# Changing a minibinder against a cohesin domain-containing protein

The target was a cohesin domain-containing protein from a Dehalococcoidia bacterium.

Target sequence: MEVKIHVNPNTQIVAGIQTFIDFDPAKITVSSVKNALDSPIGLELQSVADNNSGSLIFAVGTLGEPATQPFDMAVMNF

Starting binder sequence: SNNIIILKVRIMVYGGIKFTKKQKKELERLVKKAKKSKGKKRDKYYEKAMKLFDDIAKKQGKVYIIEIRYRGPINEMPNPPDIITFEV

Folding the sequences together gives this model.
């Protein structure tokens, strides 16, 4: 099952996002996490999933132009 | 897991960061090594890259934290993705 992470910068400038997700490992298993296709924030900086503890860390950044408009960050499969 | 999913989400947002050429090269090098590696070695290179990125951003005061709790159905229709929106 697929969940898309969308970011609305509103009035901010976004060069990176690090997400820490805690979930119930008895109910949910993370199968994959990827940077969203055509994301302006396309440098994957961290991707760690622990299905035993129910912990997911996913981070993306850019070394170029930061995002000022809404964008898709990640696609997560559970 | 089908009707209701509860996620505790903590987000660090990185604003407009100015990178030197040296910093860009090092970050690119670390990420490239992580992509070529597997297991704990891959995790170690990503951790180094993330730490460097974070350190640069913090020195420029370009980091802040958002906490949210996502509660919702992970869709009941054939294969549309659910969307979680972060408001910065």
């Amino acid at each position: 099952m697929e969940v898309k992470i969308h970011v609305n910068p509103n009035t901010q400038i976004v060069a990176g996002i690090q997400t820490f997700i805690d979930f119930d490992p008895a109910k949910i298993t993370v199968s994959s996490v990827k940077n969203a296709l055509d994301s302006p924030i396309g440098l994957e900086l961290q991707s760690v999933a622990d299905n035993n503890s129910g912990s997911l860390i996913f981070a993306v950044g850019t070394l170029g132009e930061p995002a000022t408009q809404p964008f898709d960050m990640a696609v997560m499969n559970f | 897991s089908n009707n209701i999913i509860i996620l505790k989400v903590r987000i660090m947002v990185y604003g407009g960061i100015k990178f030197t050429k040296k910093q860009k090269k090092e970050l690119e090098r670390l990420v490239k090594k992580a992509k070529k590696s597997k297991g704990k070695k891959r995790d170690k290179y990503y951790e180094k890259a993330m730490k460097l990125f974070d350190d640069i951003a913090k020195k420029q005061g370009k980091v802040y934290i958002i906490e949210i709790r996502y509660r919702g159905p992970i869709n009941e229709m054939p294969n549309p993705p659910d969307i979680i929106t972060f408001e910065v």

Nothing was measured at the bench: every structure and outcome here is a computed prediction.

## Round 1: proline in place of Val13, threonine in place of Ile17 and Val31, glutamine in place of Met50

The binder's Val13 grazed the target's Val14 and Gly16, while Ile17 packed against Ala15, Val31 against Leu43, and Met50 against Gln18, Leu45 and Gln46. In summary, the combination was a large predicted setback.

No reliable bound arrangement emerged. Proline lacks a backbone NH and may have disrupted the first strand, but the changes were not separated here.

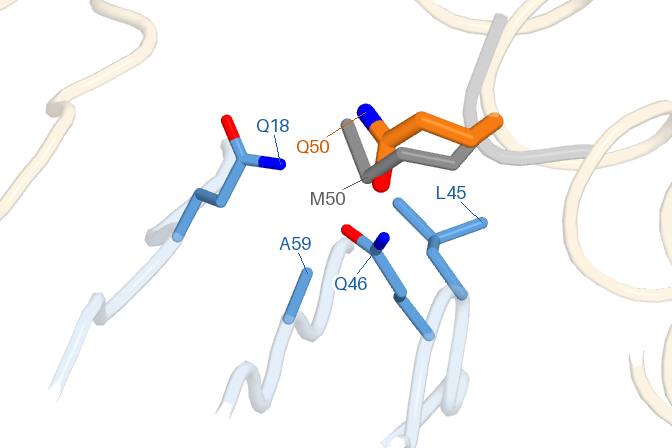
Glutamine in place of Met50 near Gln18, Leu45 and Gln46, with the old side chain gray, the new one orange and target residues blue. Only one of the repeated predictions is pictured each time, with dashes for its possible hydrogen bonds; the discussion ignores those that don't recur across predictions.

## Round 2: valine in place of Ile74

The binder's Ile74, in a loop, rested on the target's Val3. In the valine variant, the predicted hold on the target was essentially unchanged.

The shorter side chain only brushed the target's Met1, suggesting that the original contact contributed little. The starting design remained the current lead.

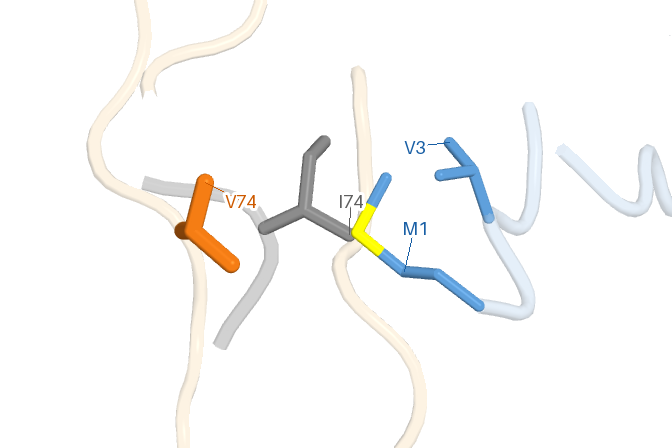
Valine in place of Ile74, with the target's Met1 and Val3.

## Round 3: serine in place of Pro81

The binder's loop residue Pro81 had no lasting target contact. Serine made predicted binding no different.

It too stayed clear of the target, and this loop apparently tolerated the extra flexibility. The change was not kept.

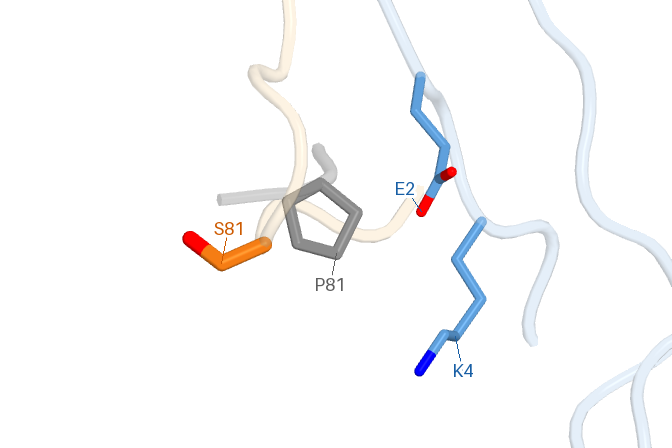
Serine in place of Pro81, with the target's Glu2 and Lys4.

## Round 4: glutamine in place of Met50

Met50, on the binder's second helix, lay against the target's Gln18, Leu45 and Gln46. With glutamine alone, the modelled hold was neither tighter nor looser.

Glutamine lost Leu45 but hydrogen-bonded to Gln18, plausibly an even trade on this partly polar surface. It was not kept, and by itself could not explain round 1.

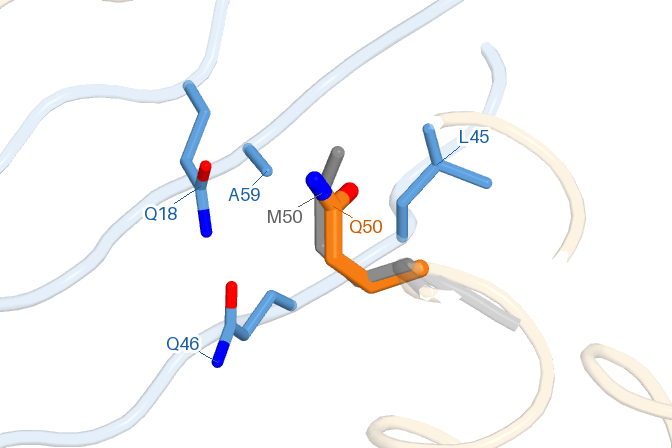
Glutamine in place of Met50, with the target's Gln18, Leu45, Gln46 and Ala59.

## Round 5: aspartate in place of Tyr14

Tyr14, on the binder's first strand, paired its backbone with the target's Ala15 and Gly16, packed on Gly16 and hydrogen-bonded to Gln18. The variant's predicted engagement with the target faded.

Asp14 paired with the target's Ile13 instead, and the binder's Lys8 switched partners from Asp22 to Phe20. The strand had slipped in register, meaning which residues face one another. A long side chain lying over Gly16 may help fix that alignment.

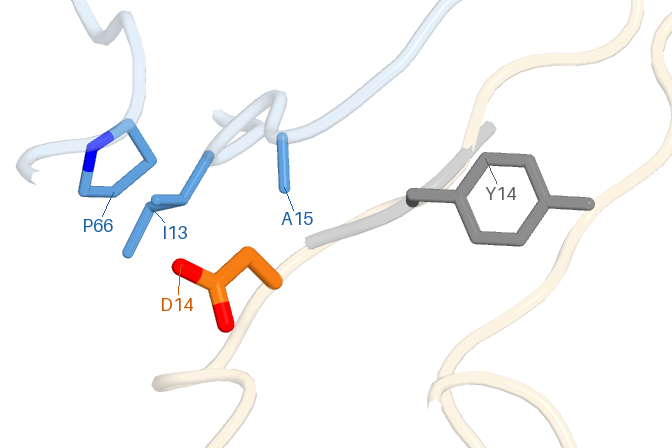
Aspartate in place of Tyr14, with the old binder laid onto the new pose and the target's Ile13, Ala15 and Pro66.

## Round 6: glutamine in place of Phe53

Phe53, on the binder's second helix, covered the target's Gly16, Leu45 and Gly61. Overall, glutamine was a predicted setback.

It only skimmed that patch, and the binder's Phe19 and Lys24 lost the target's Leu63. Glycines leave flat, exposed surface, which a broad ring probably covers better than a flexible amide. Phenylalanine stayed.

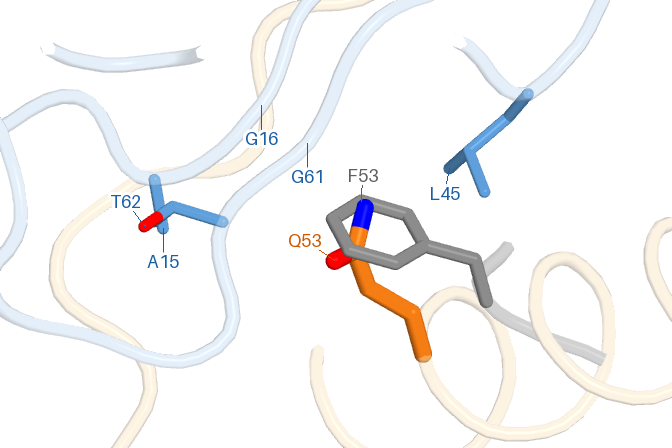
Glutamine in place of Phe53, with the target's Ala15, Gly16, Leu45, Gly61 and Thr62.

## Round 7: alanine in place of Lys8

Lys8, on the binder's first strand, paired through its backbone with the target's Asp22. In the alanine variant, the predicted hold was stronger.

Ala8 kept that pairing and also packed against Asp22. The binder's Leu7 and Ile5 gained backbone bonds to Asp22 and Asp24 respectively, although Arg42 lost its salt bridge to the target's Glu44. The small side chain may have let the strands close together further. This became the current lead.

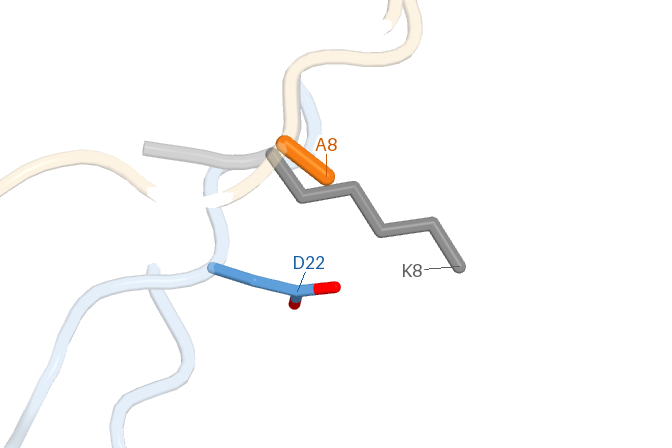
Alanine in place of Lys8, with the target's Asp22.

## Round 8: glycine in place of Asp82

Asp82, in the loop before the binder's third strand, made a backbone hydrogen bond with the target's Lys4. Glycine made predicted binding stronger.

Gly82 merely grazed the target's Asn10, while the binder's Ile4 gained packing against Met1, Ile28 and Phe78. The binder's tail also realigned, with Ile83 pairing with Asn8 and Thr85 with His6. Glycine's backbone freedom probably allowed this rearrangement. The current lead now carried Ala8 and Gly82.

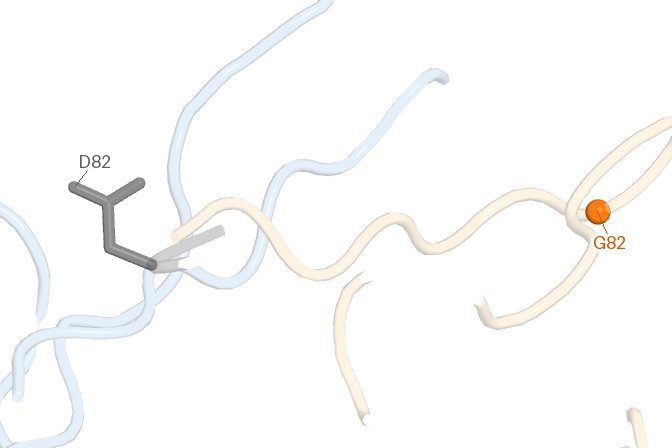
Glycine in place of Asp82, with the old binder laid onto the new pose and no target residue close enough to draw.

## Round 9: threonine in place of Pro81

The binder's Pro81 now lightly touched the target's Asn10. With threonine there, the modelled hold was looser.

Thr81 found no steady partner, the binder shifted, and its Ile4 lost Met1, Ile28 and Phe78. Since serine had been harmless before Gly82 arrived, the effect of replacing this proline may depend on the surrounding sequence. The current lead stood.

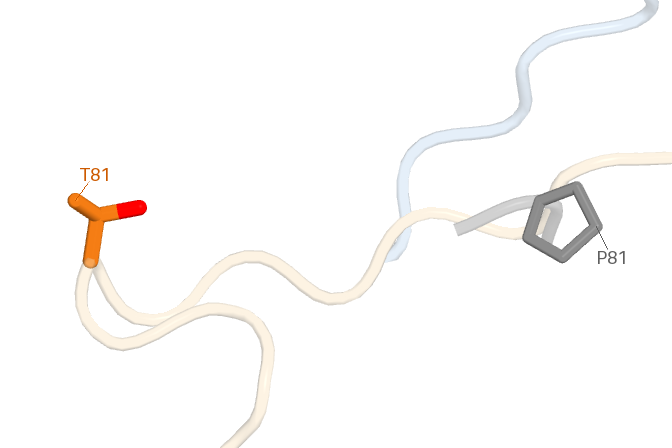
Threonine in place of Pro81, with the old binder laid onto the new pose and no target residue close enough to draw.

## Round 10: methionine in place of Leu7, arginine in place of Tyr14 and Lys24, phenylalanine in place of Leu27

The binder's Leu7 lay along the target's Asp22, Phe23 and Asp24, Tyr14 paired with Ala15 and Gly16, and Lys24 and Leu27 flanked Leu63. The variant's predicted engagement faded sharply.

Each replacement kept its predecessor's contacts, but the binder's Tyr46 lost Glu44 and Met50 lost Gln18. Bulkier side chains may have nudged the second helix away, though the contacts hardly explain so large a drop.

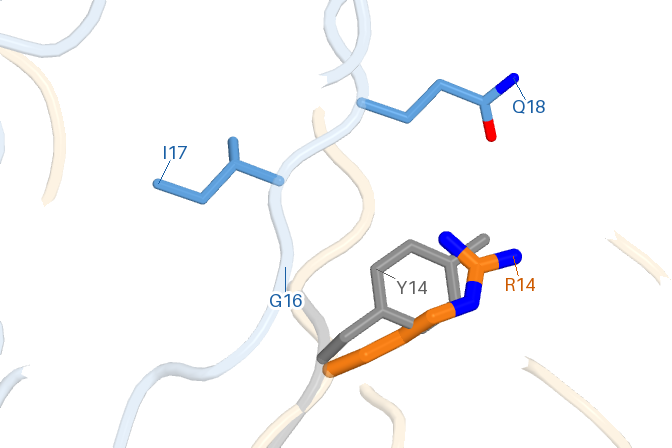
Arginine in place of Tyr14, with the target's Gly16, Ile17 and Gln18.

## Round 11: leucine in place of Gly16

The binder's own Gly16, in a loop, brushed the target's Ile13. On balance, leucine was predicted to be a neutral change.

Leu16 reached the target's Pro66, but the binder's Ile17 lost Ala15 and Ile4 lost Ile28. Gains and losses may have cancelled, and glycine stayed.

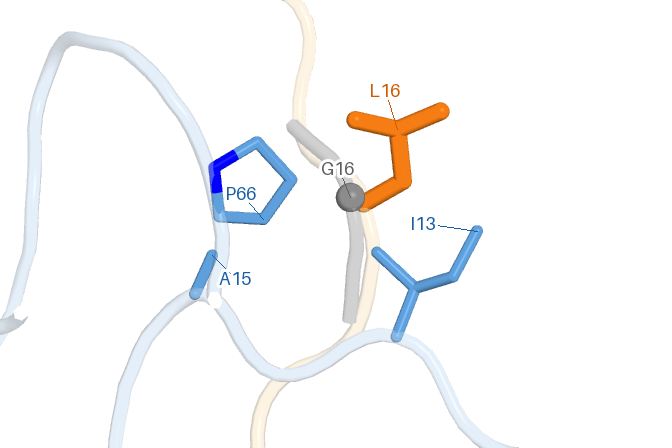
Leucine in place of the binder's Gly16, with the target's Ile13, Ala15 and Pro66.

## Round 12: lysine in place of Arg42

Arg42, on the binder's second helix, hydrogen-bonded to the backbone of the target's Ser47. In the lysine variant, the computed hold was about the same.

Lys42 made no persistent contact, while the binder's Tyr46 settled against Ser47. The arginine's bond seemed dispensable, but lysine was not adopted.

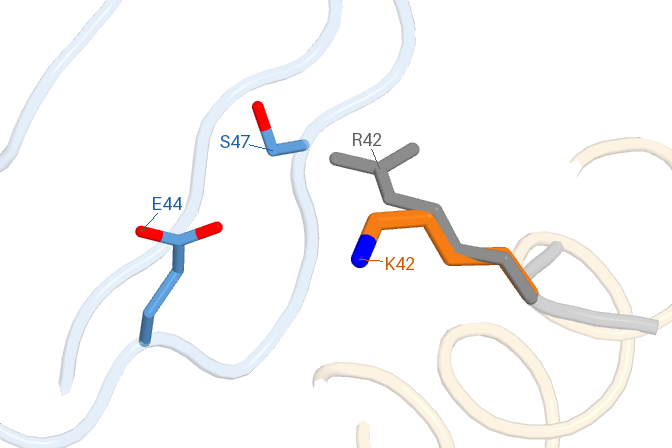
Lysine in place of Arg42, with the target's Glu44 and Ser47.

## Round 13: threonine in place of Ile6

Ile6, just before the binder's first strand, skimmed the target's Ile21 and Asp22. Threonine left predicted binding much as it was.

Thr6 stayed in loose contact. The binder's Ile4 lost its packing while Ile5, Val9 and Ile74 gained some, so this region apparently had comparable ways to settle. The current lead was retained.

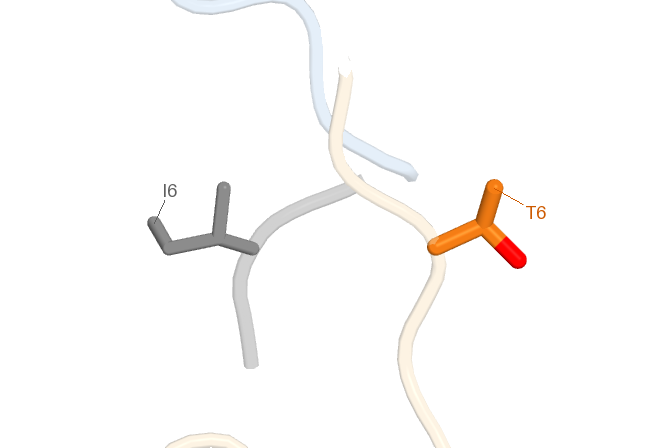
Threonine in place of Ile6, with the old binder laid onto the new pose and no target residue close enough to draw.

## Round 14: glutamate in place of Leu7, alanine in place of Val9, serine in place of Tyr14, valine in place of Ala49

The binder's Leu7 paired with the target's Asp22, and Tyr14 with Ala15 and Gly16. Val9 grazed Phe20, and Ala49 grazed Leu45. The modelled hold became much looser.

Val49 packed on Leu45 and Ala9 made only faint contact. The strand slipped again, pairing Glu7 with Phe20 and Ser14 with Ile13. Charge repulsion between Glu7 and Asp22 and the short side chain at 14 are both plausible causes, neither isolated here.

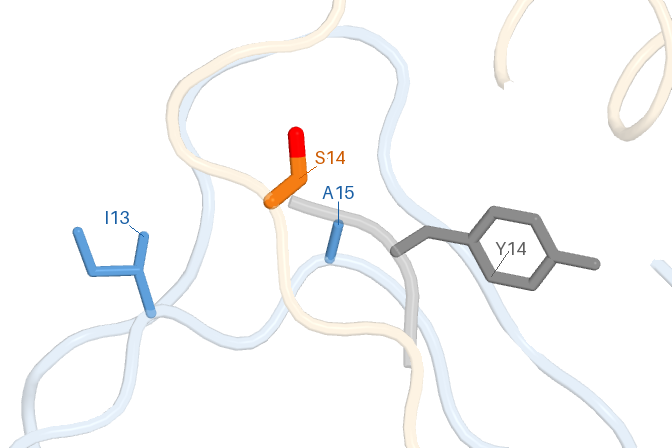
Serine in place of Tyr14, with the old binder laid onto the new pose and the target's Ile13 and Ala15.

## Round 15: tyrosine in place of Met12, serine in place of Tyr14, asparagine in place of Phe53 and Ile83

The binder's Met12 paired with the target's Gln18, Tyr14 with Ala15 and Gly16, and Ile83 with Asn8, while Phe53 covered Gly16, Leu45 and Gly61. Predicted engagement fell steeply.

Tyr12 took over Ala15 and Gly16, Ser14 moved to Ile13, and Asn53 retained only Leu45. Asn83 added hydrogen bonds to the target's Asn8, Pro9 and Gln12, but these did not rescue the design. The losses echoed rounds 5 and 6, although blame could not be apportioned.

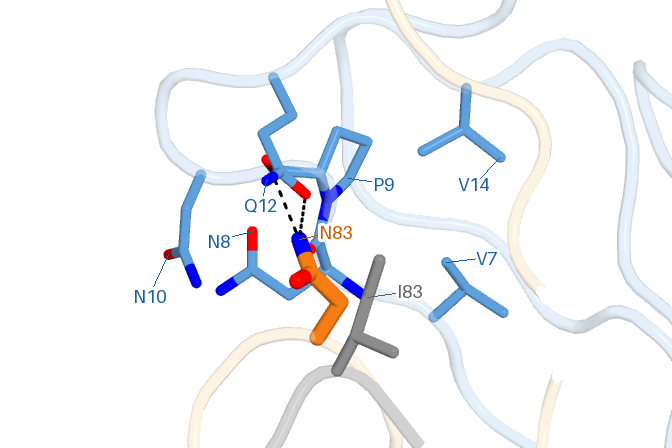
Asparagine in place of Ile83, with target residues including Asn8, Pro9 and Gln12.

## Round 16: valine in place of Ile84

Ile84, on the binder's third strand, packed against the target's Ile5, Val7 and Ile17. In sum, valine was neutral in the prediction.

It touched these residues only lightly, but being branched and nonpolar it probably still suited the strand. Isoleucine stayed.

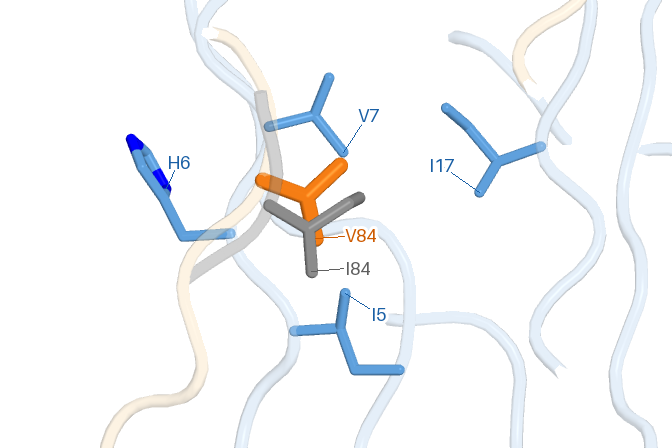
Valine in place of Ile84, with the target's Ile5, His6, Val7 and Ile17.

## Round 17: arginine in place of Val13

Val13, on the binder's first strand, grazed the target's Gln12, Val14 and Gly16. In the arginine variant, the predicted hold was unchanged.

Arg13 hydrogen-bonded to Gln12 and the Ile13 backbone and packed against Val14 and Ile17. However, the binder's Phe53 lost Gly16 and Ile84 lost Ile17, perhaps offsetting those gains. Arginine was not carried forward.

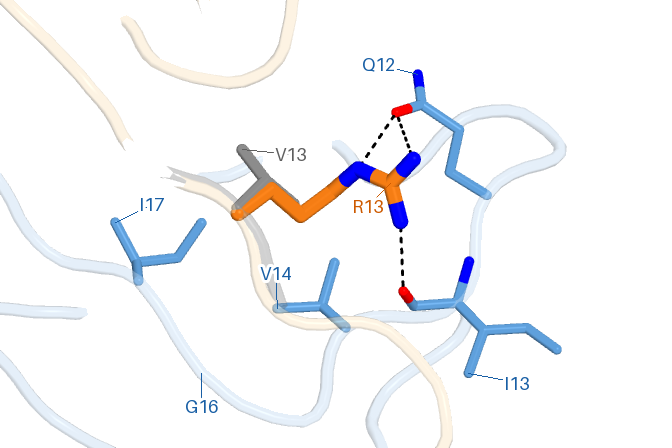
Arginine in place of Val13, with target residues including Gln12, Ile13, Val14 and Ile17.

## Round 18: methionine in place of Gly16

The binder's Gly16 still only brushed the target's Ile13. Methionine made no appreciable difference to predicted binding.

Met16 packed on Ile13 and Pro66, but the binder's Ile17 again lost Ala15. As with leucine, added bulk seemed to swap one contact for another, and it was not kept.

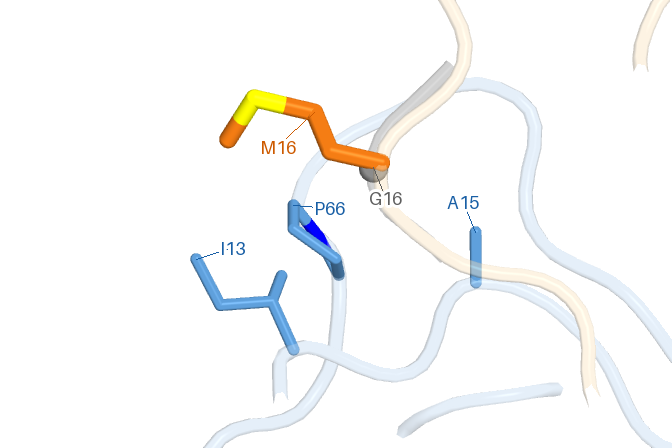
Methionine in place of the binder's Gly16, with the target's Ile13, Ala15 and Pro66.

## Round 19: threonine in place of Val31 and Pro81, phenylalanine in place of Tyr64, tryptophan in place of Thr85

The binder's Val31 packed on the target's Leu43, Tyr64 grazed Gln12, Pro81 grazed Asn10, and Thr85 paired its backbone with His6. Together, the changes made the modelled hold tighter.

Trp85 kept the pairing and lay across His6 and Asn8, while Thr31 reached Leu45 as well as Leu43. Phe64 and Thr81 remained marginal contacts. The added packing may explain the gain, but no single change can be credited, and Thr81 alone had been unfavorable. All four were kept.

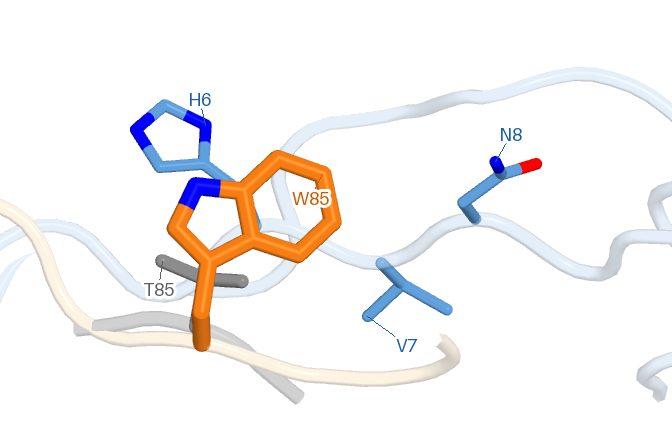
Tryptophan in place of Thr85, with the target's His6, Val7 and Asn8.

## The final design

The best design carried Ala8, Thr31, Phe64, Thr81, Gly82 and Trp85. It was predicted to bind far better than the start, with a confidently modelled interface.

Final binder sequence: SNNIIILAVRIMVYGGIKFTKKQKKELERLTKKAKKSKGKKRDKYYEKAMKLFDDIAKKQGKVFIIEIRYRGPINEMPNPTGIIWFEV

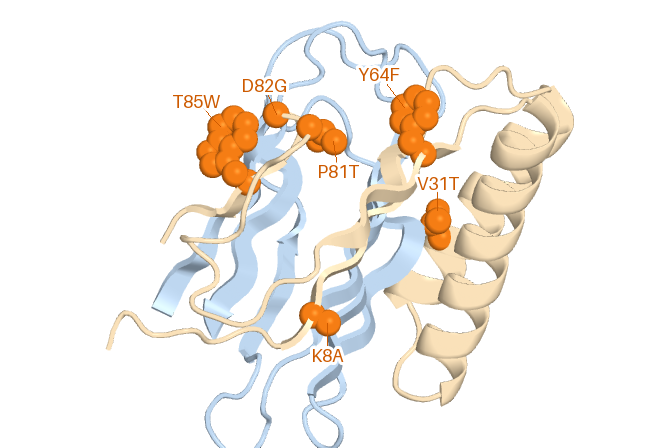
The final complex, with the target pale blue, the binder pale orange and side chains differing from the start as orange spheres.

## What this target wants from a binder

The predictions favor backbone pairing along two target strands. Binder residues 7, 8, 10, 12 and 14 follow the target from Asp22 to Ala15, with small alanine favored at 8 and tyrosine at 14. Binder residues 83, 85 and 87 pair with Asn8, His6 and Lys4, apparently helped by glycine at 82. Nonpolar side chains at 84 and 86 meet the target's Ile5 and its neighbors, and tryptophan at 85 fits the best combination.

On the helices, the predictions favor an aromatic ring at binder position 53 over the target's Gly16, Leu45 and Gly61. The binder's Tyr46 and Met50 adjoin it, with glutamine tolerated at 50, while Phe19, Lys24, Leu27 and Glu28 surround the target's Leu63.

They argue against short polar side chains at 14 and amides at 53, and more tentatively against proline at 13 or an acid at 7 beside the target's Asp22. Extra contacts from binder positions 13 and 16 brought no predicted benefit, so preserving strand register and the aromatic packing appears to matter more than adding contacts.